# Designing a minibinder against a putative bacterial pre-16S rRNA nuclease

The site on this putative pre-16S rRNA nuclease posed a mixed chemical problem. A loop offered leucine side chains to bury, but also aspartate and backbone groups that give up water reluctantly. Beside it lay an acidic stretch of helix and the C-terminal tail. Every structure and binding effect below was computed, so however plausible, each is only a prediction.

Target sequence: MDDRLAALDIGTKRIGVAVSDALGLTAQPLCVIQRRSVAADIEQIQAALADYAVRRVVVGLPLQMDGSEGEQAALVRRFCRELEAVTGLEILYQDERLTTVESERRLIDAGVRRKARKKVIDKTAAALILQSYLDAAGAVP

Starting binder, 73 residues: SLRRLLQRLYDRVEREIRDPEYKQSFVRLLERALATGDRRRQRRYLRRARRALKRVARESPGAAAILAYAERQ

Modelled complex:
Amino acid sequence: MDDRLAALDIGTKRIGVAVSDALGLTAQPLCVIQRRSVAADIEQIQAALADYAVRRVVVGLPLQMDGSEGEQAALVRRFCRELEAVTGLEILYQDERLTTVESERRLIDAGVRRKARKKVIDKTAAALILQSYLDAAGAVP
Amino acid sequence: SLRRLLQRLYDRVEREIRDPEYKQSFVRLLERALATGDRRRQRRYLRRARRALKRVARESPGAAAILAYAERQ
């Protein structure tokens, strides 16, 4: 089988991890890492991905509503520079705004209450980032 | 219609794919195809499903049968 693609949702306290399925069709959540230090976080990412032969990682960028990069996006980019330096993984950035909105719309359509929606989004954000990337890649002829 | 074809593929995947990982992958993809109202997205999902069915047809009799059905449509 070809290499699996992974995605990271890098927050201030947690990192969500997702991987593509065996057929490269859909994303599935893999785990949530509790952040401690840059070195420890990278070690946990490597451990989580060890069985999947991952070479490329999609990372969500938390852009502000006007599309500009703020403090959080800068922190994400700084972490990813270190991740790339340590692991050799290729980092592919994706606009996190669209994936978050899509998640909320789907939860509204499913009738999930607002409080529960926030919790579900946190749990599946990495998978949504990856699924959006996989859907866009299928658009190329 | 395209939606009816996607629904029939979904139903056949549920019944006829025995490998649980393959079944889950196809089910999730077809659920996404059925959830969208965009015909371009539905056609892309169908193409992806057909390619993946071809890849596993030799090891999955269910996939081979579903692929043969899909190609007649």
């Amino acid at each position: 089988m070809d290499d699996r693609l992974a995605a990271l949702d890098i927050g201030t306290k947690r990192i969500g991890v997702a991987v593509s399925d065996a057929l490269g069709l859909t994303a599935q959540p893999l785990c949530v890492i509790q952040r401690r230090s840059v070195a420890a976080d990278i070690e946990q990412i490597q451990a989580a991905l060890a069985d999947y032969a991952v070479r490329r990682v999609v990372v969500g960028l938390p852009l502000q509503m006007d599309g500009s990069e703020g403090e959080q996006a800068a922190l994400v980019r700084r972490f990813c520079r270190e991740l790339e330096a340590v692991t050799g993984l290729e980092i592919l950035y994706q606009d996190e705004r669209l994936t978050t909105v899509e998640s909320e719309r789907r939860l509204i359509d499913a009738g999930v209450r607002r409080k529960a929606r926030k919790k579900v989004i946190d749990k599946t954000a990495a998978a949504l980032i990856l699924q959006s990337y996989l859907d866009a890649a299928g658009a190329v002829p | 219609s395209l939606r009816r074809l996607l629904q029939r593929l979904y139903d056949r995947v549920e019944r006829e794919i025995r490998d649980p990982e393959y079944k889950q992958s196809f089910v999730r993809l077809l659920e996404r195809a059925l959830a969208t109202g965009d015909r371009r997205r539905q056609r892309r999902y169908l193409r992806r499903a057909r390619r993946a069915l071809k890849r596993v047809a030799r090891e999955s009799p269910g996939a081979a049968a579903i692929l043969a059905y899909a190609e007649r449509q």

The binder's helices 2 and 3 faced the target's loop around L23 and L25 and its helix around D135. Each round tested a replacement on the template, the best design up to that point.

## Round 1: E21D

If tested, E21D should come out level with the template, according to the prediction. Both glutamate and aspartate at this helix 2 position only grazed target A22, so shortening the acid apparently cost little. The template kept E21.

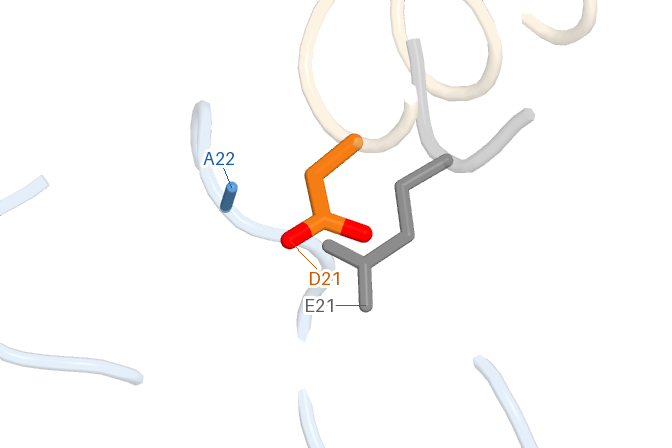
E21D beside target A22, with the old side chain gray, the new one orange and target residues blue. In every panel, a dashed line is a polar contact in that particular model; only those that persist from model to model count as bonds in the text.

## Round 2: S25R

There was reason to expect that S25R would weaken binding. Binder S25, in helix 2, had hydrogen-bonded to target D21 and rested against D21 and L23. With arginine, the complex could not be modelled reliably. A positive charge might seem to suit an aspartate, but the long side chain probably lacked room. Serine stayed.

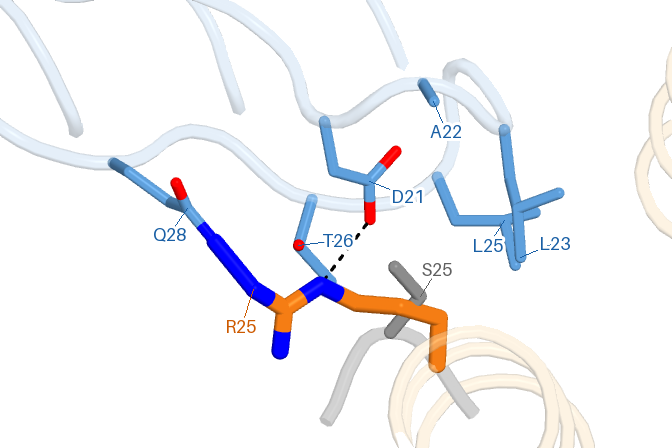
S25R with target D21, L23, L25 and their neighbors.

## Round 3: L30F

With L30F, affinity was predicted to stay put. Neither side chain at this helix 2 position made a lasting contact with the target, so the ring presumably had nothing to add to the interface. Leucine was retained.

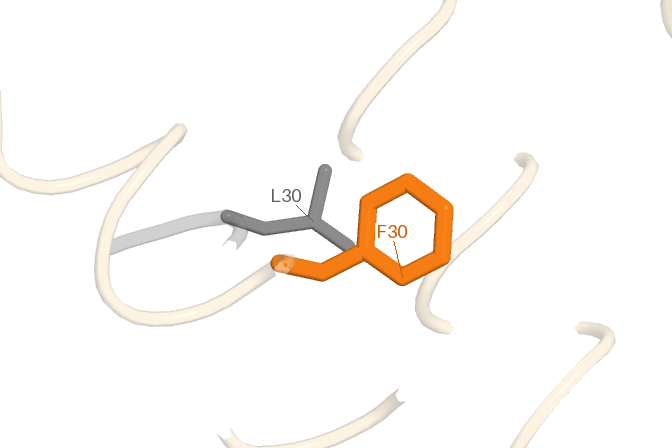
L30F, with no target residue near enough to be drawn.

## Round 4: R44K

R44K was predicted to finish even with the template. In helix 3, arginine had brushed target D135 and A139, while lysine settled against A139. Trading one long, positive side chain for another at this edge seemed to matter little, and R44 remained.

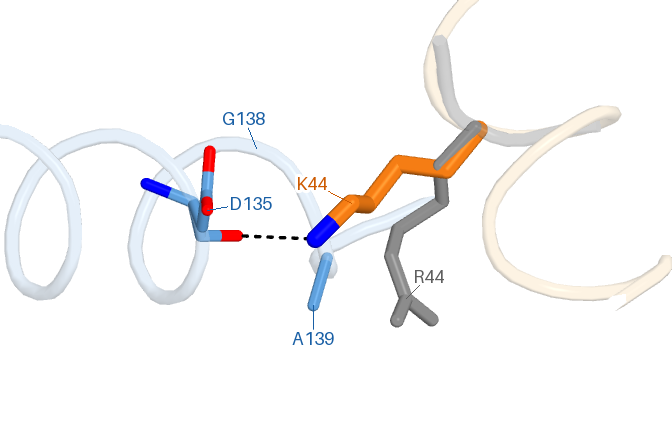
R44K near target D135, G138 and A139.

## Round 5: K54A

K54A was expected to make binding neither stronger nor weaker. This helix 3 position had no persistent target contact as lysine or alanine, which likely explained why its charge was dispensable. The template was unchanged.

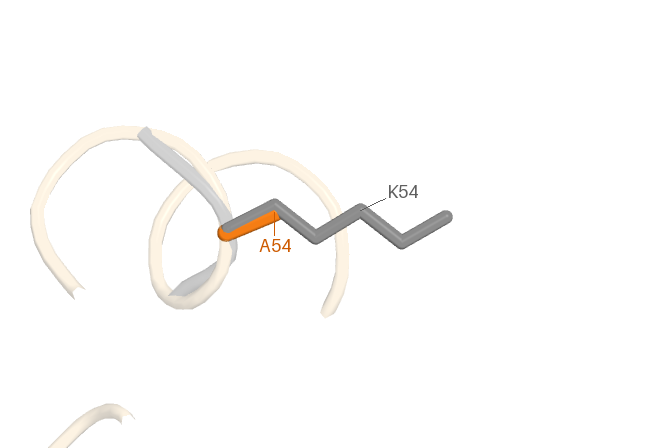
K54A, with the old binder superimposed on the new pose and no target residue within drawing range.

## Round 6: R48W

In the event of R48W, modelled affinity held steady. Binder R48, in helix 3, had hydrogen-bonded to the backbone of target G24 and L25, lain against L25 and G138, and formed a salt bridge with D135. Tryptophan gave up the polar bonds but covered target L25, L134, D135 and G138. Added burial may have offset the loss. Arginine stayed for the next round.

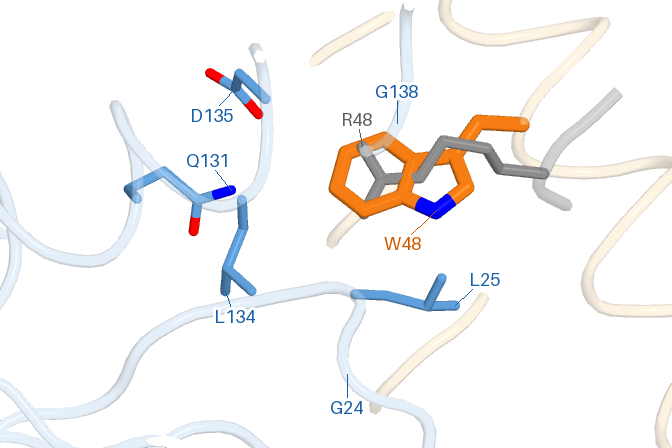
R48W among target G24, L25, L134, D135 and G138.

## Round 7: S25N

S25N came out behind the template in the prediction. Serine's hydrogen bond to target D21 and its fit against L23 gave way to a complex with no dependable arrangement. Asparagine can also donate hydrogen bonds, so its greater size or different geometry was the likelier obstacle. Serine was kept.

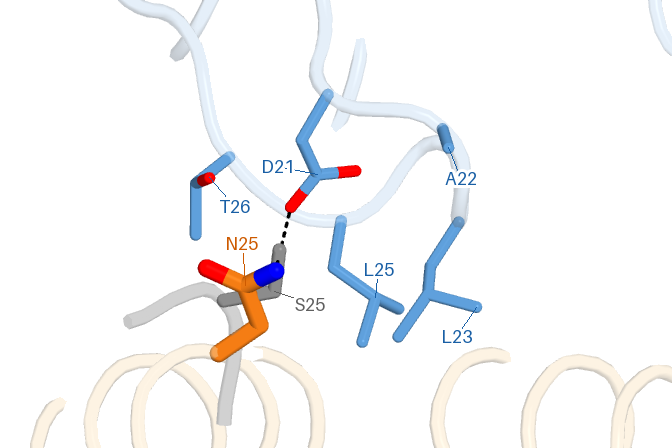
S25N with target D21, A22, L23, L25 and T26.

## Round 8: L29I

There was reason to expect stronger binding from L29I. Leucine in helix 2 had contacted target L25; isoleucine kept that contact and added T26. Branching closer to the backbone probably put nonpolar bulk where this loop could use it. L29I entered the template.

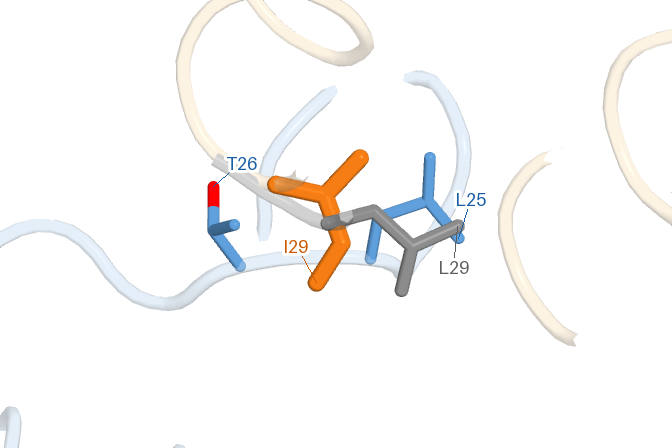
L29I against target L25 and T26.

## Round 9: R48F

With R48F, predicted affinity fell sharply. Arginine's bonds to the target's loop backbone and D135 were forfeited, and no trustworthy placement of the binder emerged. Since tryptophan had been tolerated on the earlier template, neither bulk nor loss of charge was a sufficient explanation, and the contacts left the cause open. The replacement was dropped.

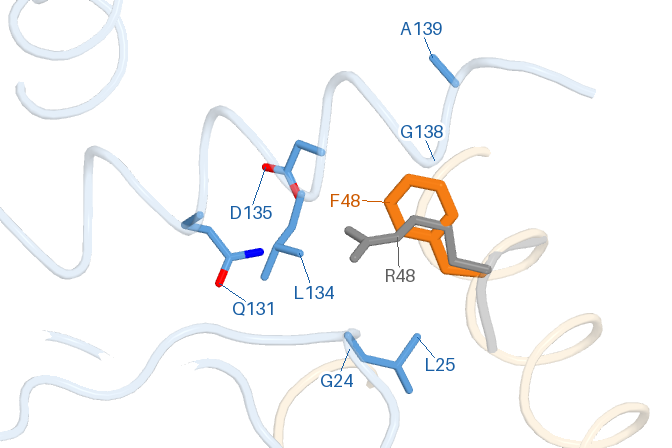
R48F, superimposed on the earlier design's pose, near target L25, L134, D135 and G138.

## Round 10: R48M

If tested, R48M should come out ahead of the template, the modelling suggested. Methionine lost arginine's backbone hydrogen bonds and salt bridge but still lay against target L25 and G138. Elsewhere, binder R44 gained contact with target D135, and binder R51 hydrogen-bonded to the backbone of target P141.

A flexible, unbranched, nonpolar chain may have fitted this space better than either ring, without the cost of stripping water from a charge. R48M was carried forward.

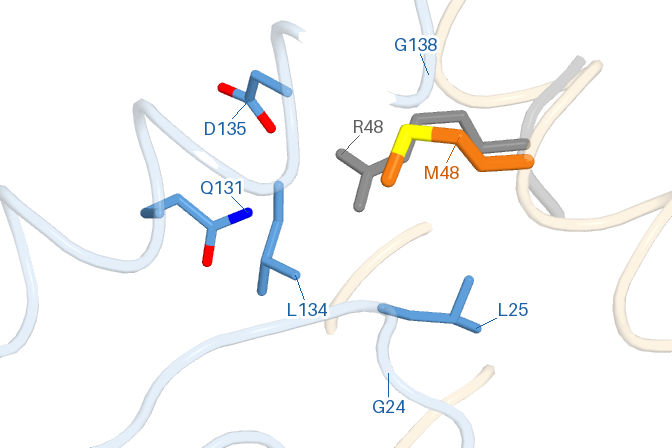
R48M beside target G24, L25, D135 and G138.

## Round 11: F26L

F26L was expected to weaken binding. Leucine in helix 2 touched target L23 and L25, as phenylalanine had, but binder R28 and I29 both lost contact with target T26. New contacts, including a hydrogen bond from binder R32 to target Q131, evidently did not compensate. The larger ring may have seated the helix better, and it was retained.

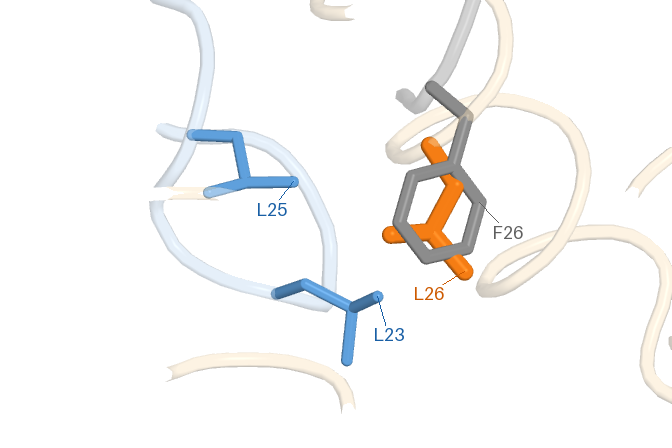
F26L against target L23 and L25.

## Round 12: R44F

In the event of R44F, computed affinity stayed about the same. Phenylalanine lay against target D135, G138 and A139, just as arginine did in this template. Binder R28 gained hydrogen bonds to target T26 and the A27 backbone, while losses included binder M48's contact with target L25. These shifts may have cancelled, and the replacement was not adopted.

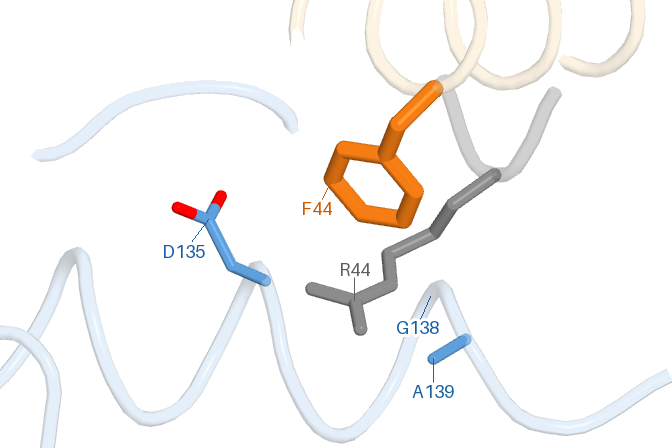
R44F beside target D135, G138 and A139.

## Round 13: S25G

S25G was predicted to finish far behind the template. Glycine lost the hydrogen bond to target D21 and only skimmed D21, L23 and L25. Binder R32 also lost its salt bridge with target D135, though it gained contacts with T26 and Q131. Glycine tends to destabilize helices too. Taken with arginine and asparagine, this suggested that the position needed both small size and a hydrogen-bonding group. Serine stayed.

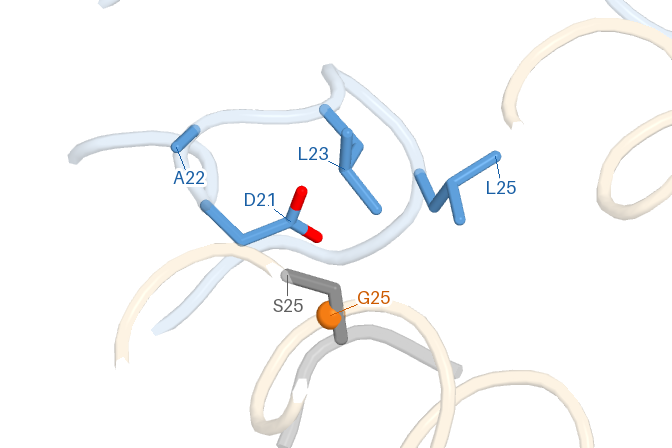
S25G with target D21, A22, L23 and L25.

## Round 14: A52V

There was reason to expect much weaker binding from A52V. Alanine in helix 3 had sat against target L25, whereas the valine variant yielded no reliable model of the complex. The added methyl groups probably crowded a close fit, so alanine was kept.

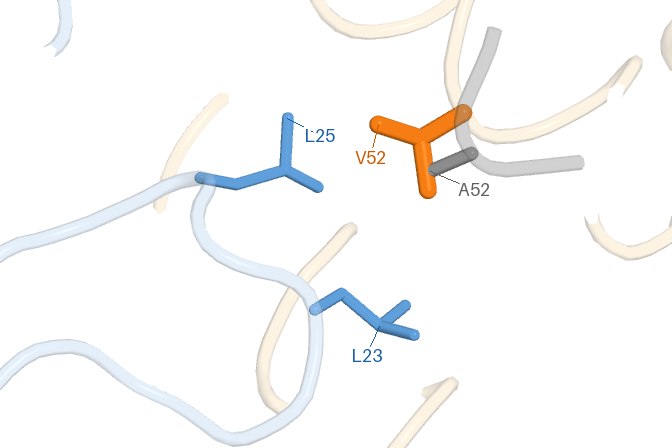
A52V near target L23 and L25.

## Round 15: R44A

With R44A, affinity was predicted to increase. Arginine had lain along target D135, G138 and A139; alanine touched V140 instead. Binder R41 now met target V140 and P141 and hydrogen-bonded to the P141 backbone, while binder R47 and R51 lost their backbone hydrogen bonds in this region.

Lysine and phenylalanine had changed little here, so it was plausibly the removal of bulk that let the target's tail settle differently. R44A joined the template.

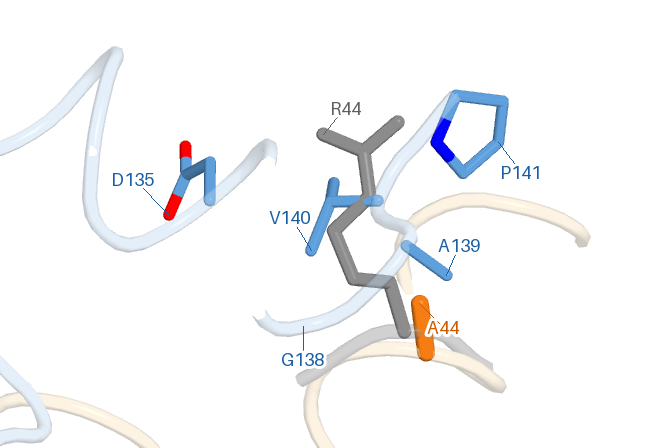
R44A with target D135, G138, A139, V140 and P141.

## Round 16: Y22W

Y22W came out level with the template in the prediction. Either ring at this helix 2 position rested on target L23, and the larger one found no further partner. Tyrosine remained.

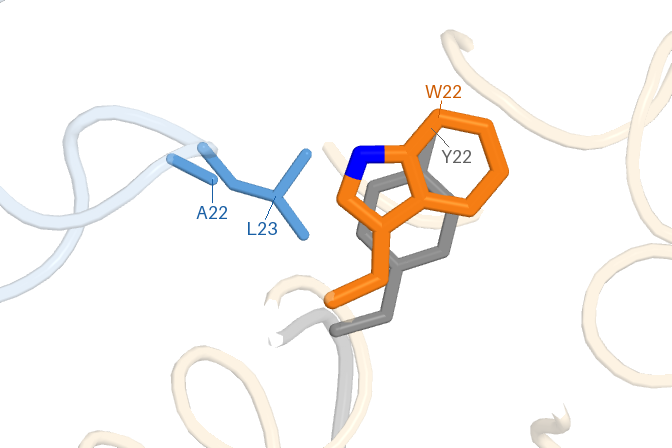
Y22W beside target A22 and L23.

## The final design

The best design carried L29I/R44A/R48M. It was predicted to bind far better than the starting design, and its interface was modelled with confidence.

Final sequence: SLRRLLQRLYDRVEREIRDPEYKQSFVRILERALATGDRRRQRAYLRMARRALKRVARESPGAAAILAYAERQ

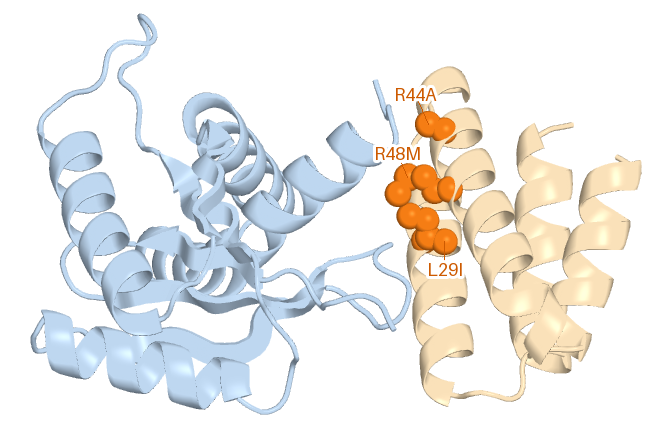
The final complex, with the target pale blue, the binder pale orange and the side chains that differ from the start shown as orange spheres.

## What the target wants from a binder

The predictions favored a close nonpolar fit around target L23 and L25. On the binder, this meant a ring at 22, phenylalanine at 26, isoleucine at 29, flexible methionine at 48 and small alanine at 52. Binder S25 supplied a compact hydrogen-bond donor for target D21, and alanine at 44 appeared to leave room for the target's tail.

Polar contacts surrounded this core in the final model. Binder R32 and Y45 engaged target D135, binder R55 and R41 bonded to the backbone of target L23 and P141 respectively, and binder E21 paired with target R4. Of these, only position 21 was varied, so their individual worth remained uncertain.

The predictions argued against arginine, asparagine or glycine at binder position 25, leucine at 26, phenylalanine at 48 and valine at 52. Replacements at 30 and 54, away from the target, offered no predicted gain.